# Fitting an antibody to an aromatic, acid-edged site on a DUF7683 protein

This site asks a binder to cover exposed aromatic rings while accommodating nearby glutamates, whose charges are costly to remove from water. It belongs to a DUF7683 domain-containing protein from Gammaproteobacteria, and the binder is an antibody Fv. All structures and binding outcomes here are computed predictions, and none comes from an experiment.

Target sequence: MIDFKYKVRRYIAEYSEETEELIAEHELIDFDLNKFKIEFGEINPEQPMFGCYPISPSNISFLEKYLGNELKWDFQKSSFFVEARAI

Starting design: VH: QVQLQQSGPRLVRPSQTLSLTCAISGDSITRTNLYWSWIRQSPSRGLEWLGRTFYHQEWYNYYAVSVKSRITVNPDTSRNQFTLQLNSVTPEDTALYYCARSNNDVFLREDSGYWGQGTLVTVSS VL: QSALTQPASVSGSPGQSITISCTGTSSDVSGSILISWYQQHPDKAPKVLLYDVSKRASGVSSRFSGSKSGNTASLTISGLQAEDQADYHCSSDGTPRRWVFGGGTKLTVL

Backbone model:
Amino acid sequence: MIDFKYKVRRYIAEYSEETEELIAEHELIDFDLNKFKIEFGEINPEQPMFGCYPISPSNISFLEKYLGNELKWDFQKSSFFVEARAI
Amino acid sequence: QVQLQQSGPRLVRPSQTLSLTCAISGDSITRTNLYWSWIRQSPSRGLEWLGRTFYHQEWYNYYAVSVKSRITVNPDTSRNQFTLQLNSVTPEDTALYYCARSNNDVFLREDSGYWGQGTLVTVSS
Amino acid sequence: QSALTQPASVSGSPGQSITISCTGTSSDVSGSILISWYQQHPDKAPKVLLYDVSKRASGVSSRFSGSKSGNTASLTISGLQAEDQADYHCSSDGTPRRWVFGGGTKLTVL
């Protein structure tokens, strides 16, 4: 799997709608690339989801399976993205 | 190979809408992990990102807080282009406007180096 | 009011090395976001020079190098040449929500 070729940290980035700044990063536990690609509609077999993927309310129930702590989803105050960062 | 070609009027009167078009050749506006942005440059503000459009299953738009009440960025997939509309302009909106492509994939960000030729827009009575 | 702070100008002689700094918040520089550097000659669009802090874009001379420490990114140009005289901009890019630029630095080669 291309994901094993590159060491990456997978998380949910939370940005303020008011200031545009990064508020928090929420770690994703037991990240499953294939399941995330299905959820976020990434069909390219060579794409390891290293970009930023917008989160909508319809994604919450899927994502909560991969969060260690409860996340307070407030789409009025924040925008949320699945992101990756090289280690 | 990738080219961003801008068009639109160079003089706009205060309170009117500034409209610019960016035509893309050598790439597709629907390509995943690419962001299609408008940036402007003036002596007083330097380079200033205004907003962007991009496609991930559906179209998304994000706008700089400073202009988000007045801005719209629209994709046009049939013409492989995207537009800027900035409403209610004032002389402070006088600037050199650029469209640009960027990539937010951690291993492909080199693709963030493609800019249009620039369009100097003057907002004046 | 740029989110990233650069010196307004720097100068150097041919053959010297110079460094241009770019300082911002932890969320724009040190956190998860990678810095890009752009070179802009008069009457030209900005051209990407470095991305992801230190990676050179295709065709960019190895005289250009980048680094980051804390909330400051740095562009170093070694072996200055007359053609390096230009404006240099740093940016924090790579999120869909926020793309910010430094105020720009005018490099004069004397």

Binder residues are marked HC (heavy chain) or LC (light chain), and unmarked residues belong to the target. Numbering is sequential along each chain rather than by an antibody scheme.

At the start, HC F54, HC H56 and HC Y60 in CDR-H2 gather around target P54. CDR-L3 covers Y15, C52 and F81, with LC R97 and LC R98 forming salt bridges to E17 and E20, respectively. Each mutant is made from, and compared with, the best design so far, called the working design.

## 1. LC G94H and LC P96V

Together, LC G94H and LC P96V in CDR-L3 are predicted to improve binding. The glycine only grazes C52, whereas histidine lies against Y15 and hydrogen-bonds to it. Valine keeps proline's contacts with C52 and F81. The new Y15 interaction plausibly outweighs contacts lost elsewhere with C52 and R85, though neither edit is tested alone. Both enter the working design.

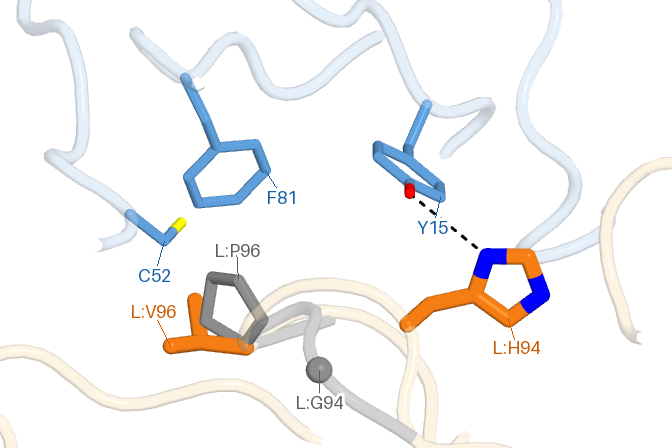
LC G94H and LC P96V beside Y15, C52 and F81, with old side chains gray, new ones orange and target residues blue. In every panel, a dashed line is a polar contact in that particular model; the text counts only contacts that most of the models share.

## 2. HC V106L and LC H94L

With HC V106L in CDR-H3 and LC H94L, predicted affinity decreases. HC L106 extends beyond F50 to Y6 and A86, but LC L94 cannot make histidine's hydrogen bond and leaves Y15. Framework contacts with E17, E18 and E20 also disappear, so the losses may outweigh the added nonpolar contact.

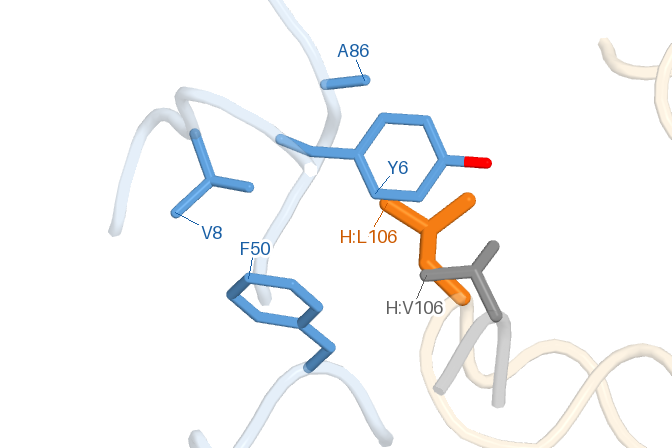
HC V106L with target Y6, V8, F50 and A86.

## 3. LC V96F and LC R97N

Combining LC V96F and LC R97N is predicted to impair binding severely. Phenylalanine keeps F81 but loses C52. The short, neutral asparagine gives up arginine's salt bridge to E17 and its contacts with Y15 and F81, and the binder shifts on the target. Added bulk, lost charge or both could be responsible.

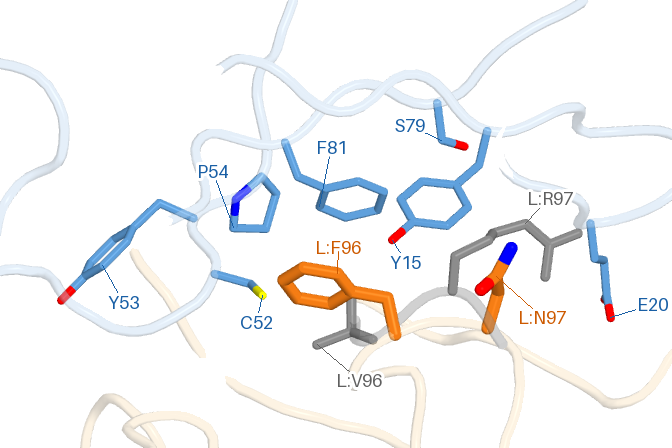
LC V96F and LC R97N near target Y15, E20, C52 and F81.

## 4. HC Y35R and HC D105P

Predicted affinity decreases sharply with HC Y35R in CDR-H1 and HC D105P in CDR-H3. Arginine hydrogen-bonds to the backbone of C52, a residue tyrosine hardly reaches, and proline retains aspartate's F50 contact. However, the binder moves, separating HC V106 from F50 and HC V65 from E18. Proline's restricted backbone may distort the loop, although arginine could also contribute.

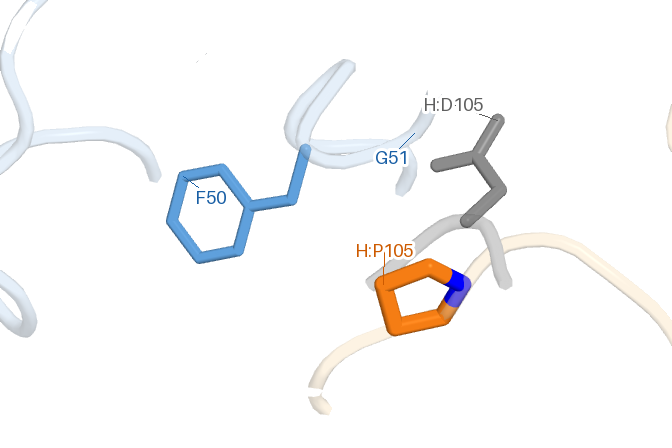
HC D105P by target F50 and G51, with the old binder overlaid on the new pose.

## 5. LC T95L

The single CDR-L3 edit LC T95L is predicted to diminish binding greatly. Threonine rests against Y15 and hydrogen-bonds to E83, while leucine makes no lasting target contact. Heavy-chain contacts with E18, E20 and F50 are lost too. This position appears to suit a compact side chain whose hydroxyl can partner a carboxylate.

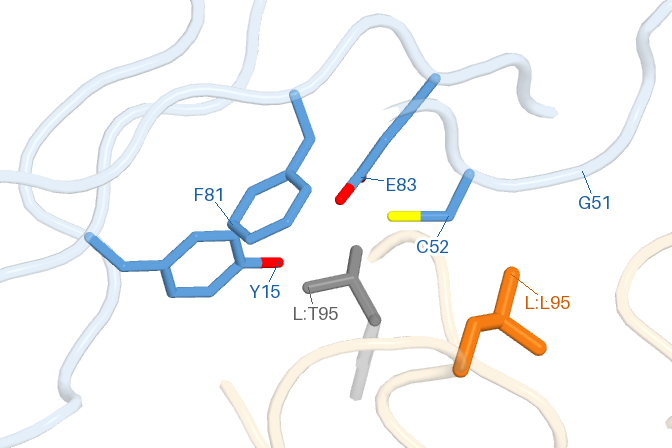
LC T95L near target Y15, F81 and E83.

## 6. HC Y35L and HC Q57K

HC Y35L paired with HC Q57K in CDR-H2 leaves predicted affinity essentially unchanged. Leucine stays off the target, while lysine keeps glutamine's G41 contact and hydrogen-bonds to the backbone of I38 and E39. HC N104 also engages C52. These additions bring no net benefit, so the working design stands.

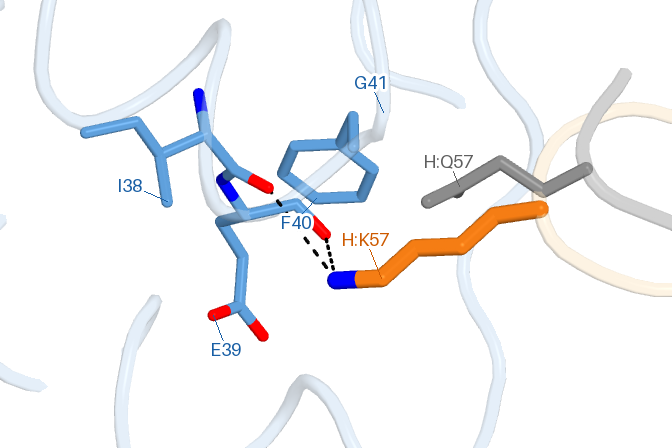
HC Q57K alongside target I38, E39, F40 and G41.

## 7. HC F107V and LC R98H

The mutant carrying HC F107V in CDR-H3 and LC R98H in CDR-L3 is predicted to bind less well. Valine retains P48 but loses phenylalanine's contact with F50. Histidine reaches Y15 and the E20 backbone, yet forfeits arginine's salt bridge, which in the working design is with E21. Either loss could explain the decline.

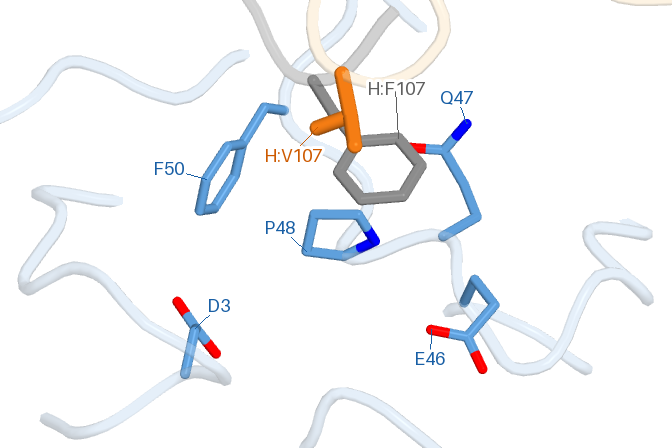
HC F107V near target Q47, P48 and F50.

## 8. LC R97Y

By itself, LC R97Y is predicted to impair binding. Tyrosine preserves contact with Y15 and F81 and adds a hydrogen bond to S79, but cannot replace the salt bridge to E17. LC H94 also loses its hydrogen bond to Y15. Covering the rings seems to be only part of arginine's contribution.

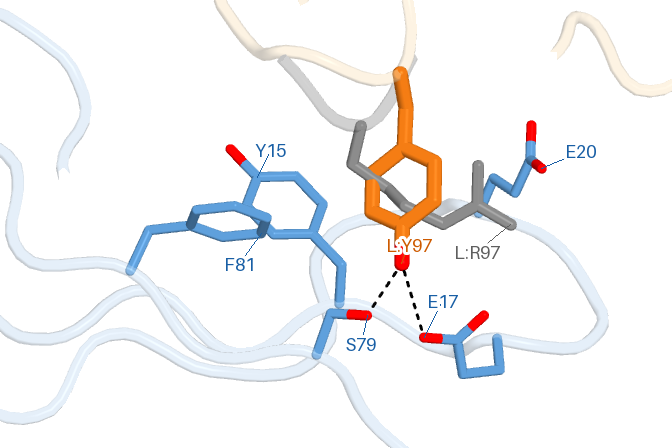
LC R97Y among target Y15, E17, E20, S79 and F81.

## 9. HC F107I and LC H94M

When HC F107I accompanies LC H94M, predicted affinity decreases. Isoleucine keeps F50 and exchanges P48 for Y6, A84, R85 and A86, while neighboring HC V106 leaves F50. Methionine still touches Y15, but without histidine's hydrogen bond. As in mutant 2, broader CDR-H3 contact may fail to offset replacing that histidine.

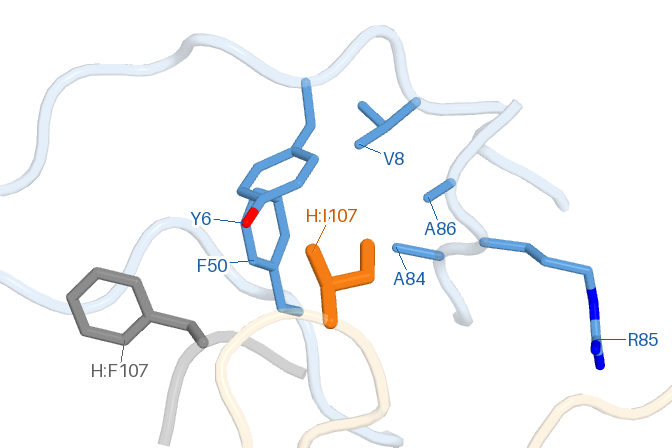
HC F107I near target Y6, F50, R85 and A86, with the old binder overlaid on the new pose.

## 10. HC Y35L

HC Y35L alone is predicted to boost binding. Leucine has no persistent target contact, but HC N104 now meets C52 and hydrogen-bonds to its backbone, and HC F107 reaches A86. Removing the tyrosine ring may give CDR-H3 room to settle. Comparison with mutant 6 suggests that HC Q57K cancels this benefit despite its hydrogen bonds. HC Y35L joins the working design.

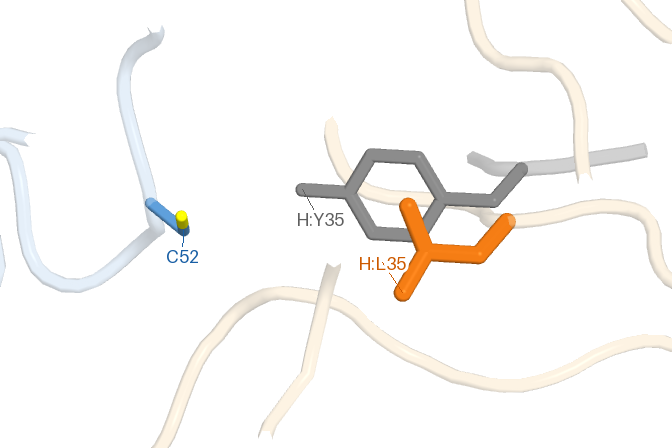
HC Y35L and target C52.

## 11. HC F107V

Now tested alone, HC F107V is predicted to diminish binding. In the current working design, phenylalanine lies against Y6, F50 and A86, whereas valine meets Q47 and P48 instead. The smaller side chain probably cannot span that hydrophobic patch, and new contacts elsewhere do not compensate.

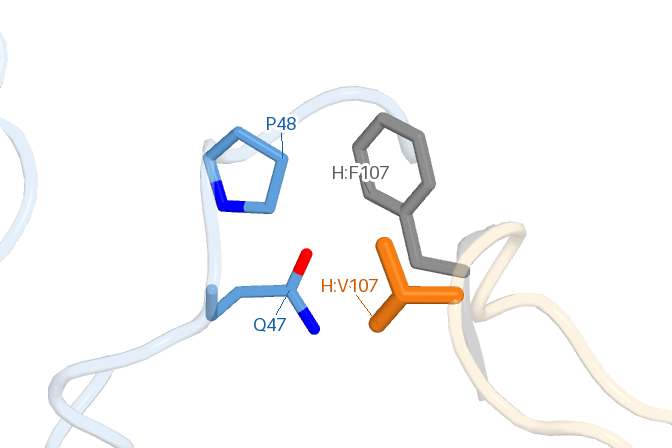
HC F107V by target Q47 and P48, with the old binder overlaid on the new pose.

## 12. HC Y60A

HC Y60A in CDR-H2 brings a large decrease in predicted affinity. Tyrosine's contact with P54 vanishes and the binder repositions, losing the HC F107 contact with A86 and the LC H94 hydrogen bond to Y15. Aromatic faces pair well with proline rings, and this pairing may brace the wider interface.

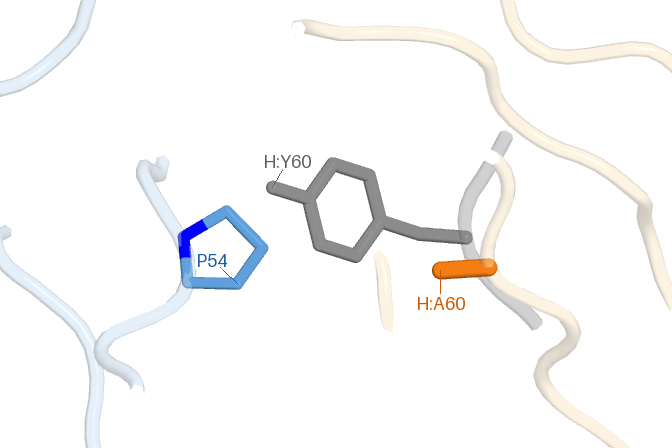
HC Y60A and target P54.

## 13. LC R97F

Predicted affinity decreases with LC R97F. Phenylalanine touches Y15, E17, E20, S79 and F81, a broader footprint than arginine's, but forms no salt bridge. HC R109 also approaches the like-charged R85. Together with mutant 8, this suggests that an aromatic ring is a poor substitute for positive charge near E17.

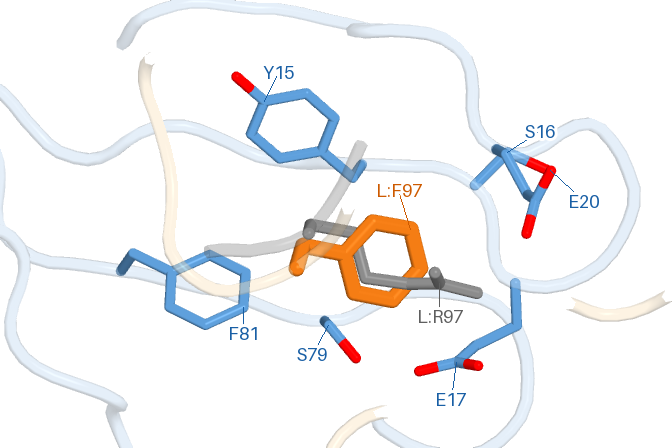
LC R97F among target Y15, E17, E20, S79 and F81.

## 14. HC Q57L and LC H94L

HC Q57L with LC H94L is predicted to impair binding substantially. HC L57 adds F40 to the existing G41 contact, while LC L94 again abandons Y15. The recurring loss points toward the histidine's importance, though the heavy-chain edit may share responsibility.

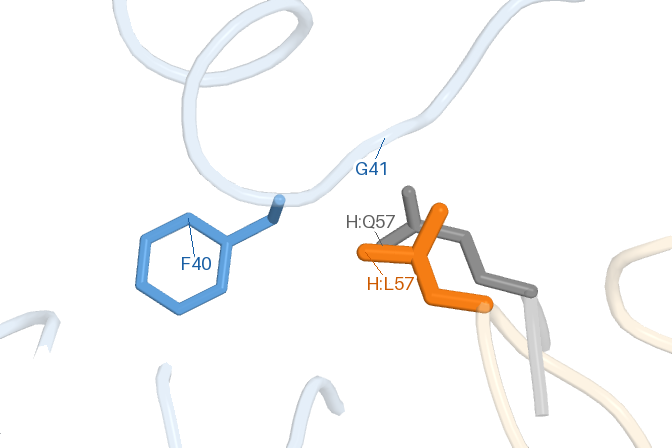
HC Q57L beside target F40 and G41.

## 15. HC H56Q and HC Q57P

The adjacent CDR-H2 edits HC H56Q and HC Q57P are predicted to diminish binding. Glutamine stays against Y53 but hydrogen-bonds to the backbone of C52 instead of F40. Proline extends beyond G41 to E42 and Y53. Meanwhile, LC R97 leaves Y15 and gains a salt bridge to E20. These mixed changes offer no clear explanation.

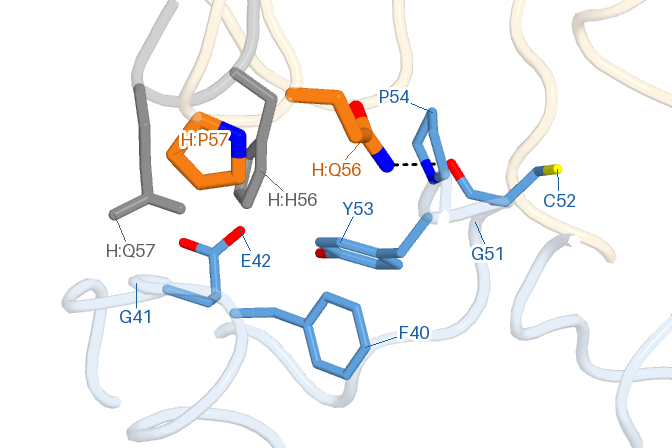
HC H56Q and HC Q57P near target F40, G41, E42, C52 and Y53.

## 16. LC V53D and LC A57P

With LC V53D and LC A57P in CDR-L2, predicted affinity increases. Neither position holds a contact with the target before or after, and HC N104 no longer rests against C52, so the contacts do not explain the gain. An indirect effect on loop shape or charge is possible. Both edits are kept.

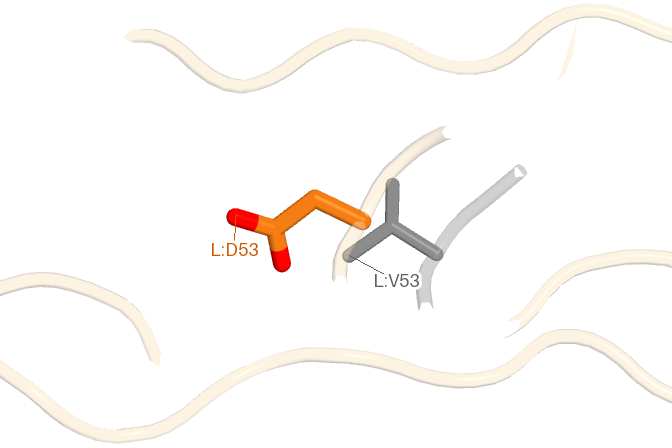
LC V53D, with no target residue near enough to be drawn.

## What this target wants from a binder

Mutant 16 is the best design overall, with predicted binding far better than the starting design's. It carries HC Y35L, LC V53D, LC A57P, LC G94H and LC P96V.

Final design: VH: QVQLQQSGPRLVRPSQTLSLTCAISGDSITRTNLLWSWIRQSPSRGLEWLGRTFYHQEWYNYYAVSVKSRITVNPDTSRNQFTLQLNSVTPEDTALYYCARSNNDVFLREDSGYWGQGTLVTVSS VL: QSALTQPASVSGSPGQSITISCTGTSSDVSGSILISWYQQHPDKAPKVLLYDDSKRPSGVSSRFSGSKSGNTASLTISGLQAEDQADYHCSSDHTVRRWVFGGGTKLTVL

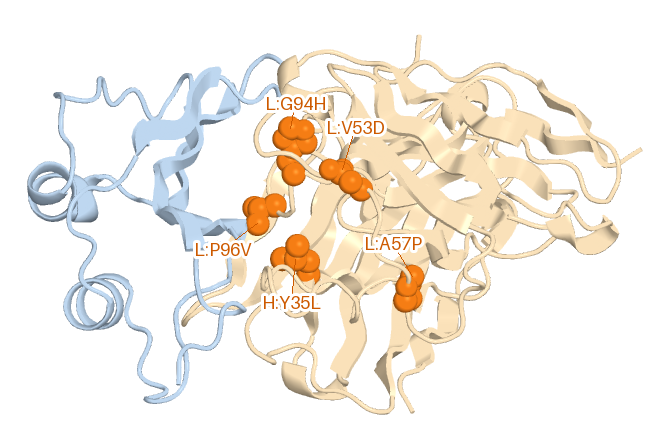
The final complex, with the target pale blue, the binder pale orange and side chains that differ from the start as orange spheres.

Around Y15, F81 and the neighboring glutamates, the predictions favor side chains that combine close contact with polar bonding. Single edits support a small hydroxyl-bearing residue at LC 95 and arginine at LC 97, which both covers the rings and pairs with E17. Histidine at LC 94, valine at LC 96 and arginine at LC 98 also appear suitable, although their evidence comes only from paired edits.

On the heavy chain, the predictions favor aromatic side chains at HC 60, against P54, and HC 107, against Y6, F50 and A86. Positions without direct contact matter too: leucine is preferred to tyrosine at HC 35, and LC D53 with LC P57 is favored as a pair.

They argue against shrinking those aromatic anchors, neutralizing LC R97 or replacing the hydrogen-bonding residues of CDR-L3 with nonpolar ones. Extra contact alone is a poor guide to predicted affinity here, especially when it costs an existing hydrogen bond or salt bridge.